An aspartate near the N-terminus of the target, the biotin carboxyl carrier protein of acetyl-CoA carboxylase from Actinomycetota, meets its binder in three ways: through packing, a hydrogen bond and a salt bridge. The 65-residue minibinder lays its second helix against the helix bearing this aspartate and pairs its first strand with a target strand. All structures and binding effects described here are computed predictions, not laboratory measurements.

Target sequence: MPLSDEDVREILRIIDESDLAELQIETDGFSLHVVRGGGTGAGSGDAQPKASPEPAPADPPSAVPEPAASGDGHTTIPAPMLGTFYRAEAPGKPPFVDVGDRVEPDTIVCIIEVMKMMNSVPAGVAGTVAEVIAENAKLVEYGQPLFRIEPESA

Starting binder: SNYWEEMRKFPRENQRLIMFLARLVIKYGARIRARMRDRDGRLHNVIIFPDEDDPDDARVIITPD

In silico complex, binder last:
């Protein structure tokens, strides 16, 4: 179903009126990517898809909530909140990471679901997943170990 | 109820925006990523995508920037 003219106009109005820093919308046949002050998306384009390179959202601070460094070459990624731990974006999807996968500090390793809100958890370090400590679809508590990471020291 | 506390981190205008974007996700099967500020001025990534188990709902992920 293509976006209606009304919805497109409302999206543009919201971008102009809100304090959004960035908005990216992708559907099956429509792609919009607007960055405040960036200069894209100001055209009167119709339903023609534009291939915009995805700007990397590689600006998360690597210390929220911080992995615990161990003195023996492993780092534990703690749960940032109480909720249900999921290894995948949705049922039936492959897990974000598995044992042996390399991760970067901004790599999403899991989701914690709280009250229908999915909160993604970044690895916070660069390294290799050594162990998945928490069980999929199980309740985890604030600070509970989720993953063990073997950091790459270069 | 605890849903309210998560949303109350943002100004009401941003809360309404998230609900509008979620309706676009439901209506068009869209995937949306936005960056917006909370009340403290800290940027967050807001990712909204279809709930494959419930076509009348969307999932919202909020992460620190």
């Amino acid at each position: 179903m293509p976006l209606s003219d009304e919805d497109v106009r409302e999206i543009l109005r919201i971008i102009d009126e809100s304090d959004l820093a960035e908005l990216q919308i992708e559907t099956d046949g429509f792609s919009l990517h607007v960055v405040r002050g960036g200069g894209t998306g100001a055209g009167s384009g119709d339903a023609q898809p534009k291939a915009s390179p995805e700007p990397a959202p590689a600006d998360p601070p690597s210390a929220v909530p911080e992995p615990a460094a161990s003195g023996d070459g492993h780092t534990t990624i703690p749960a940032p909140m109480l909720g249900t731990f999921y290894r995948a974006e949705a049922p039936g999807k492959p897990p974000f990471v598995d044992v042996g996968d390399r991760v970067e500090p901004d790599t999403i390793v899991c989701i914690i679901e709280v009250m229908k809100m999915m909160n993604s958890v970044p690895a916070g370090v660069a390294g290799t997943v050594a162990e998945v400590i928490a069980e999929n679809a199980k309740l985890v508590e604030y600070g509970q170990p989720l993953f063990r990471i073997e950091p790459e020291s270069a | 109820s605890n849903y309210w506390e998560e949303m109350r981190k943002f100004p009401r205008e941003n809360q309404r925006l998230i609900m509008f974007l979620a309706r676009l996700v439901i209506k068009y099967g869209a995937r949306i990523r936005a960056r917006m500020r909370d009340r403290d001025g800290r940027l967050h990534n807001v990712i909204i995508f279809p709930d494959e188990d419930d076509p009348d709902d969307a999932r919202v992920i909020i992460t620190p920037d």

Substitutions always refer to the binder. Each trial starts from the parent sequence, the best design so far.

## Trial 1: L24H+R33K

According to the prediction, L24H+R33K makes the binder far worse at holding the target. In the parent sequence, helical Leu24 rests against target Asp7 and Ile11, while strand residue Arg33 hydrogen-bonds to target Gln24. The variant cannot be placed reliably, so damage at either site is conjecture.

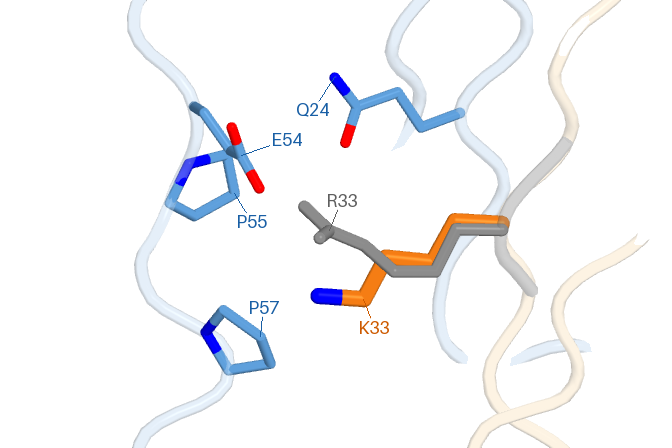
R33K overlaid on the parent pose near target Gln24, Glu54, Pro55 and Pro57, with the old side chain gray, the new orange and target residues blue. These views use one predicted model apiece and draw its polar contacts as dashes; only those that persist from model to model count as bonds in the text.

## Trial 2: L24K+M36Y

L24K+M36Y is predicted to be looser than the parent sequence. Met36, on the binder's first strand, originally touches target Leu20. Again no dependable pose emerges. Both replacements of Leu24 are more polar and may suit target Ile11 poorly, though neither is tested alone.

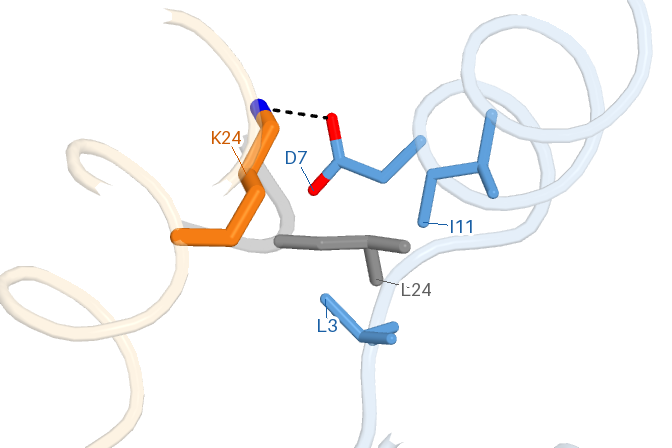
L24K beside target Leu3, Asp7 and Ile11.

## Trial 3: L17N+T63I

With L17N+T63I in place, the binder is predicted to bind better. Helical Leu17 contacts target Ile14 and Leu20; in a shifted pose, Asn17 keeps the Ile14 contact and hydrogen-bonds to target Arg13. An amide may suit this border between nonpolar and charged surface. Binder position 63 makes no lasting contact, but its contribution cannot be separated. Both substitutions are carried forward.

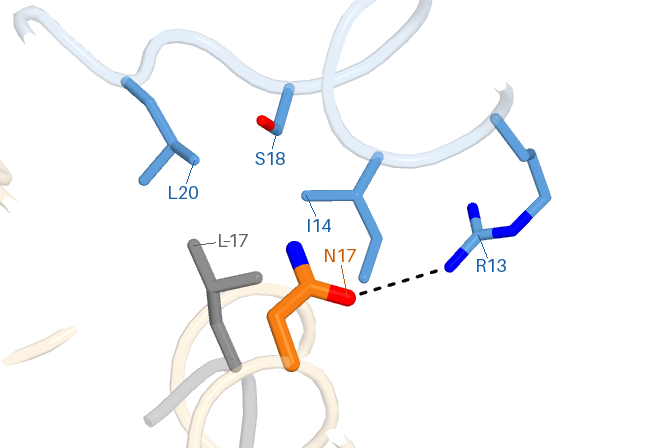
L17N among target Arg13, Ile14, Ser18 and Leu20.

## Trial 4: P11K+E52P

The modelled complex with the P11K+E52P variant is less tight than that of the parent sequence. Neither loop position originally engages the target, and Lys11 only grazes target Asn119. The binder shifts, gaining contacts through Trp4 and Arg37 while its Tyr28 leaves target Pro2. Removing one proline and adding another may disturb the loops.

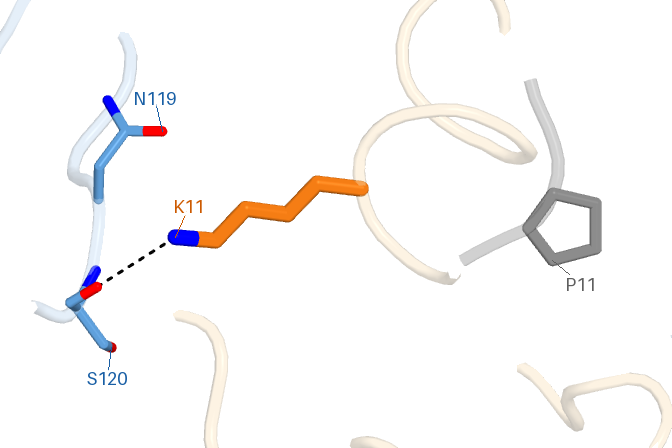
P11K in overlay, near target Asn119 and Ser120.

## Trial 5: F20R+R59N

Against the parent sequence, F20R+R59N loses on predicted affinity. Helical Phe20 covers target Asp7, Glu10, Ile11 and Ile14. Arg20 forms salt bridges with target Glu10 and Glu17 but packs only against Ile14, suggesting that charge pairs compensate poorly for the ring's coverage. Binder position 59 stays outside the interface.

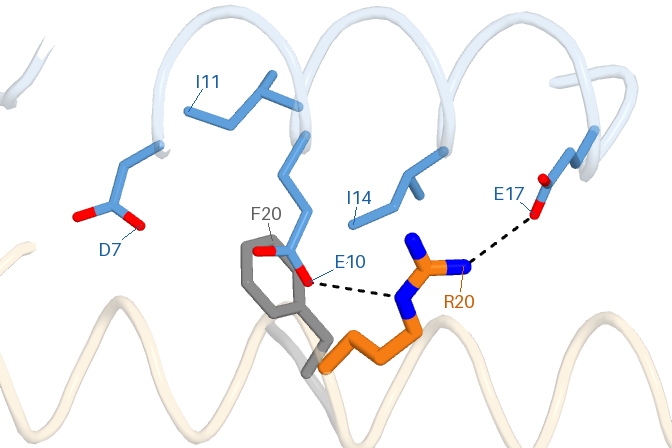
F20R facing target Asp7, Glu10, Ile11, Ile14 and Glu17.

## Trial 6: N2D+A34G

Given N2D+A34G, the binder is expected to bind worse. Its residue 2 makes no stable contact, and residue 34 only brushes target Glu22 and Leu23, before and after. The contacts offer no explanation, although glycine may make the pairing strand too flexible.

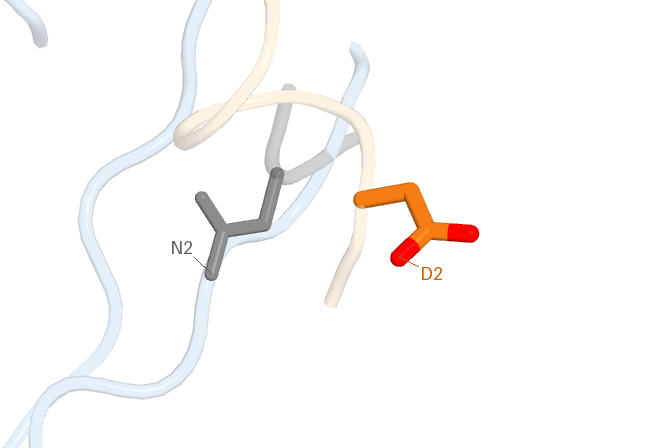
N2D in overlay, with no target residue close enough to draw.

## Trial 7: W4Y+E6G

The prediction has W4Y+E6G improving the binder's hold on the target. Both positions lie in the first helix, without persistent target contact in either version. The pose shifts and binder Tyr28 loses touch with target Pro2, which leaves the gain unexplained. Both substitutions join the parent sequence.

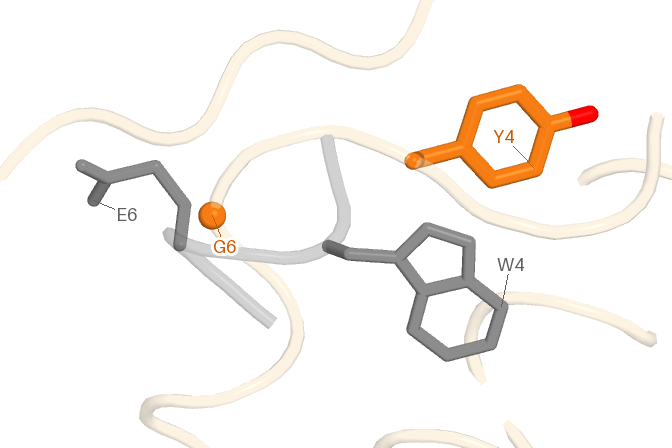
W4Y+E6G in overlay, with no target residue within drawing range.

## Trial 8: N45Y+E52Y

N45Y+E52Y is predicted to be looser than the parent sequence. Asn45, on the binder's second strand, touches target Met115; Tyr45 does not, while loop residue Tyr52 reaches target Met118. Binder Arg33 also loses a salt bridge to target Glu22, and these losses may outweigh the new packing.

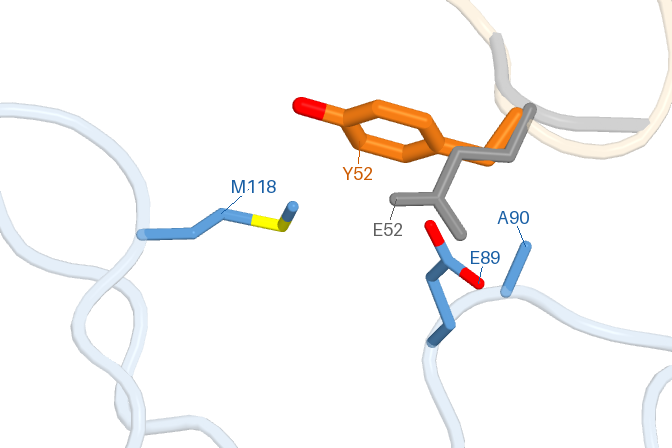
E52Y in overlay, near target Glu89, Ala90 and Met118.

## Trial 9: N17F+R35K

With N17F+R35K in place, computed binding is worse. Phe17 still meets target Ile14 but cannot hydrogen-bond to Arg13. On the first strand, Lys35 preserves backbone bonds to target Ala21 and Glu22 but lacks arginine's salt bridge to Glu22, despite its positive charge. Either lost interaction could matter.

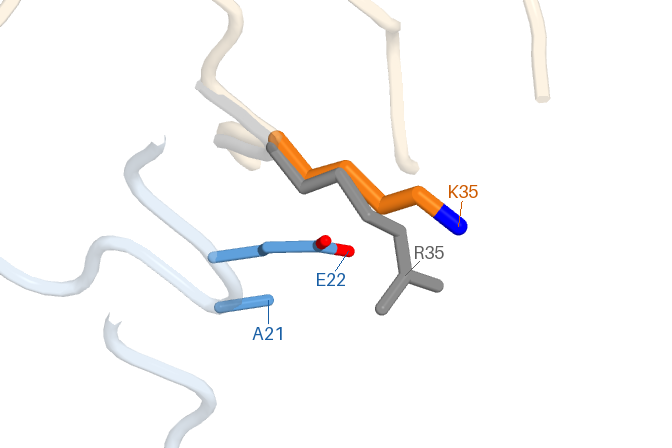
R35K in overlay, beside target Ala21 and Glu22.

## Trial 10: N17W+R35F

The N17W+R35F complex is modelled as far less tight than that of the parent sequence. Trp17 lies against target Ile14 and Ser18, and Phe35 against target Ala21 and Glu22. The same two polar interactions vanish, and binder Glu13 approaches the like charge of target Glu17. Aromatic bulk appears a poor exchange.

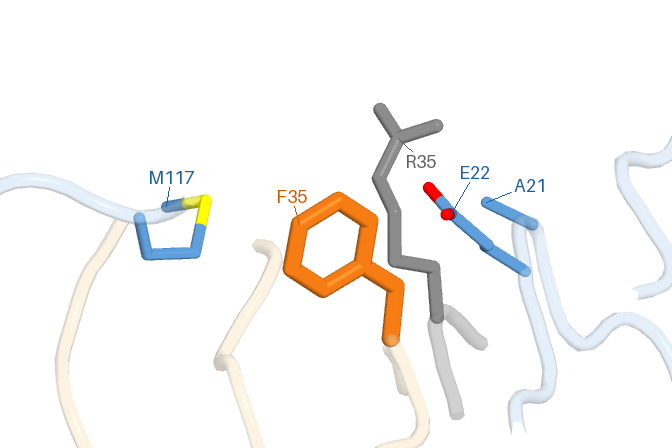
R35F with target Ala21, Glu22 and Met117.

## Trial 11: F20V+R35E

Against the parent sequence, F20V+R35E loses heavily on predicted affinity. The smaller Val20 no longer reaches target Ile11, and Glu35 puts a negative charge beside target Glu22. All three replacements of Arg35 keep the backbone pairing and lose the salt bridge, which implicates that bridge, although each has a companion substitution.

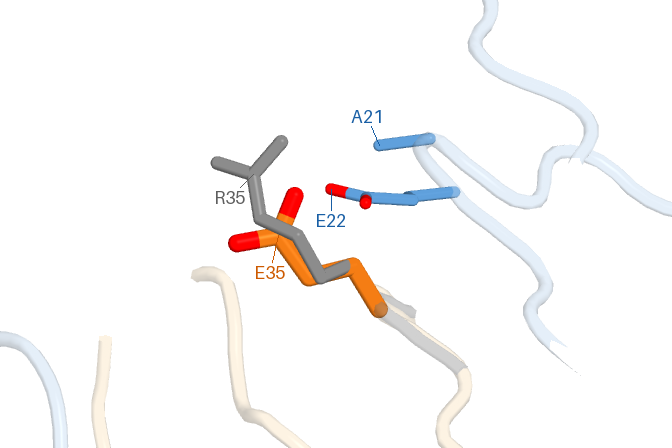
R35E in overlay, next to target Ala21 and Glu22.

## Trial 12: E13Q+N45L

Given E13Q+N45L, the binder is expected to hold the target less well. Gln13 gives up the glutamate's faint contacts with target Arg13, Glu17 and Ser18, and Leu45 loses target Met115. Binder Arg33 also releases its side-chain bonds to target Glu22 and Gln24, so the cost may be partly indirect.

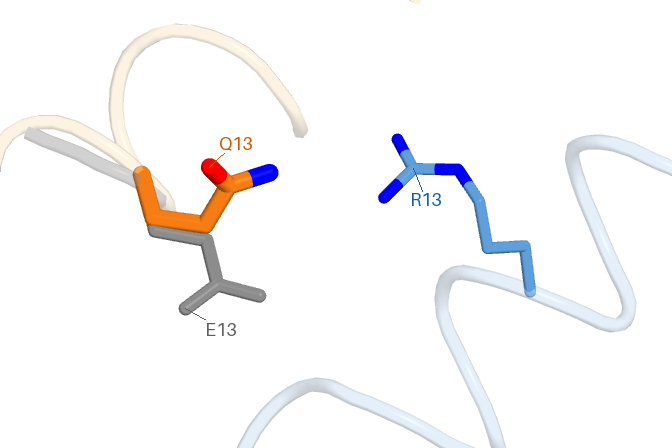
E13Q in overlay, near target Arg13.

## Trial 13: R31E+I32S

According to the prediction, R31E+I32S weakens the binder's hold. Residue 31 retains its backbone bond to target Glu26. Ser32 trades isoleucine's packing against target Ile25 for a hydrogen bond to the Gln24 backbone, and binder Arg33 again loses its side-chain bonds. A branched, nonpolar residue plausibly supports this strand better.

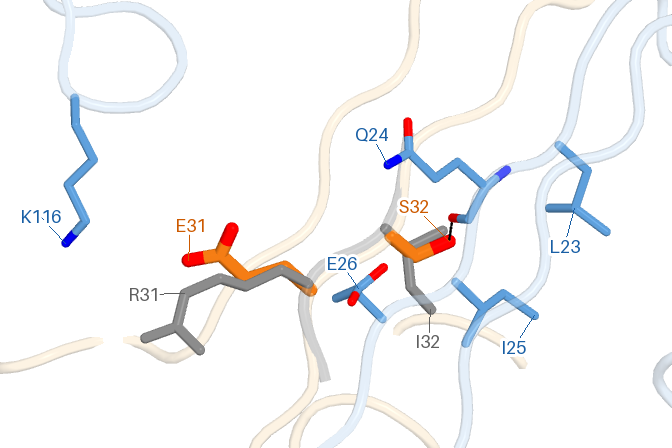
R31E+I32S in overlay, with target Leu23, Gln24, Ile25, Glu26 and Lys116.

## Trial 14: E5Y+L21F

E5Y+L21F is predicted to be tighter than the parent sequence. Helical Leu21 touches only target Leu23, whereas Phe21 spans Ile14, Leu20 and Leu23. The ring plausibly fills the nonpolar space between the target's helix and strand. Binder position 5 has no lasting contact, though an indirect effect remains possible. Both substitutions are kept.

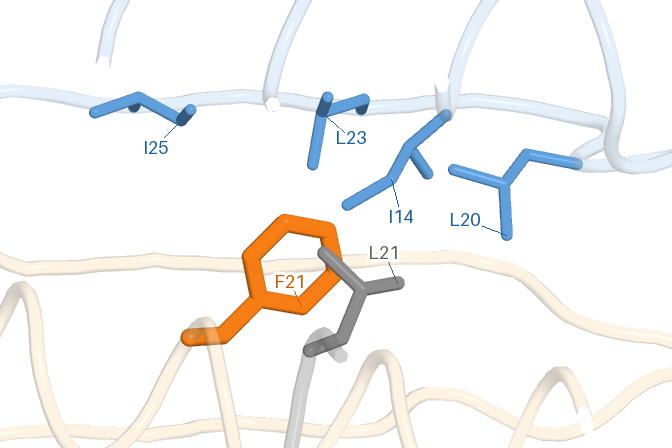
L21F among target Ile14, Leu20, Leu23 and Ile25.

## Trial 15: Y28K+I61M

With Y28K+I61M in place, modelled binding is worse. Helical Tyr28 nestles against target Met1, Pro2, Leu3 and Asp7, hydrogen-bonding to Asp7 and the Ser4 backbone. Lys28 keeps some packing and forms a salt bridge to target Asp7, but binder Lys27 loses its own. Tyrosine's hydrogen bonds thus seem to go uncompensated. Binder position 61 stays off the interface.

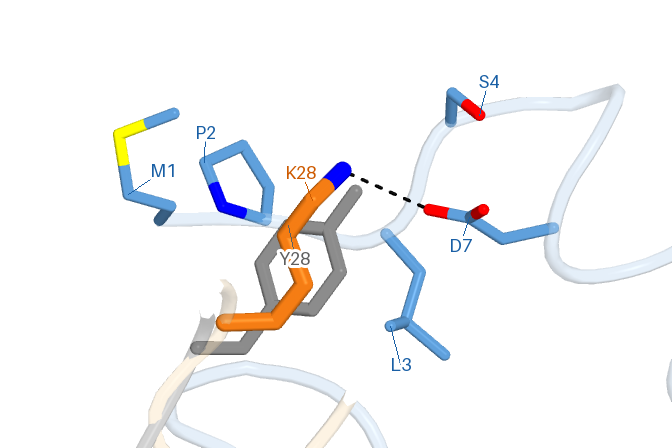
Y28K in overlay, with target Met1, Pro2, Leu3, Ser4 and Asp7.

## Trial 16: R31F+L43D

The computed R31F+L43D complex is less tight than that of the parent sequence. Phe31 keeps its backbone bond and adds packing against target Glu26 and Val114, while Asp43 loses leucine's light touch on target Ala21. Binder Arg35 also loses its salt bridge to target Glu22, a possible cause of the decline.

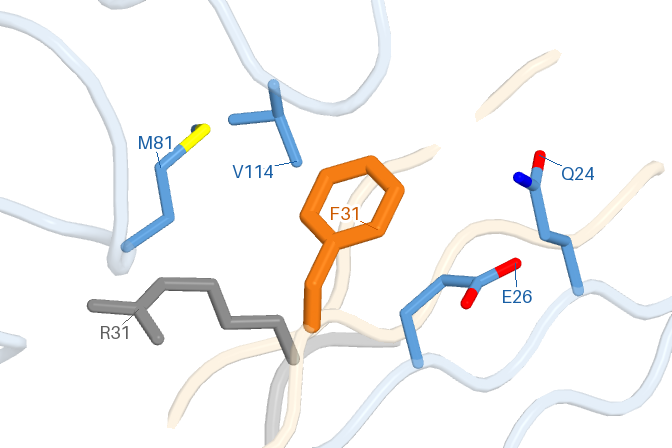
R31F in overlay, near target Gln24, Glu26, Met81 and Val114.

## What the target asks of a binder

The best design carries W4Y+E5Y+E6G+L17N+L21F+T63I. It is predicted to bind far better than the start, with a confidently modelled interface.

Final sequence: SNYYYGMRKFPRENQRNIMFFARLVIKYGARIRARMRDRDGRLHNVIIFPDEDDPDDARVIIIPD

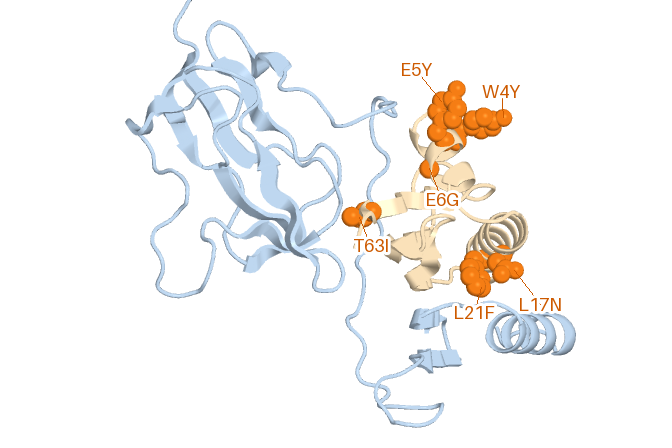
The final complex, with the target pale blue, the binder pale orange and side chains that differ from the start as orange spheres.

On the binder's second helix, the predictions favor a nonpolar face: Phe20, Phe21 and Leu24 together cover target Ile11, Ile14, Leu20 and Leu23. Binder Tyr28 and Lys27 supply hydrogen bonding and positive charge for target Asp7. A small polar residue appears to suit binder position 17, although its hydrogen bond to target Arg13 is absent from the final model.

On the first strand, they favor backbone pairing through binder positions 31, 33 and 35, nonpolar Ile32 and Met36 against target Ile25 and Leu20, and arginines at 33 and 35 reaching target Glu22. They disfavor polar or smaller residues in the nonpolar face, glycine in the pairing strand, negative charge beside target Glu22, and peripheral packing gained at the expense of salt bridges. Because every trial pairs two substitutions, these single-position preferences remain inferences.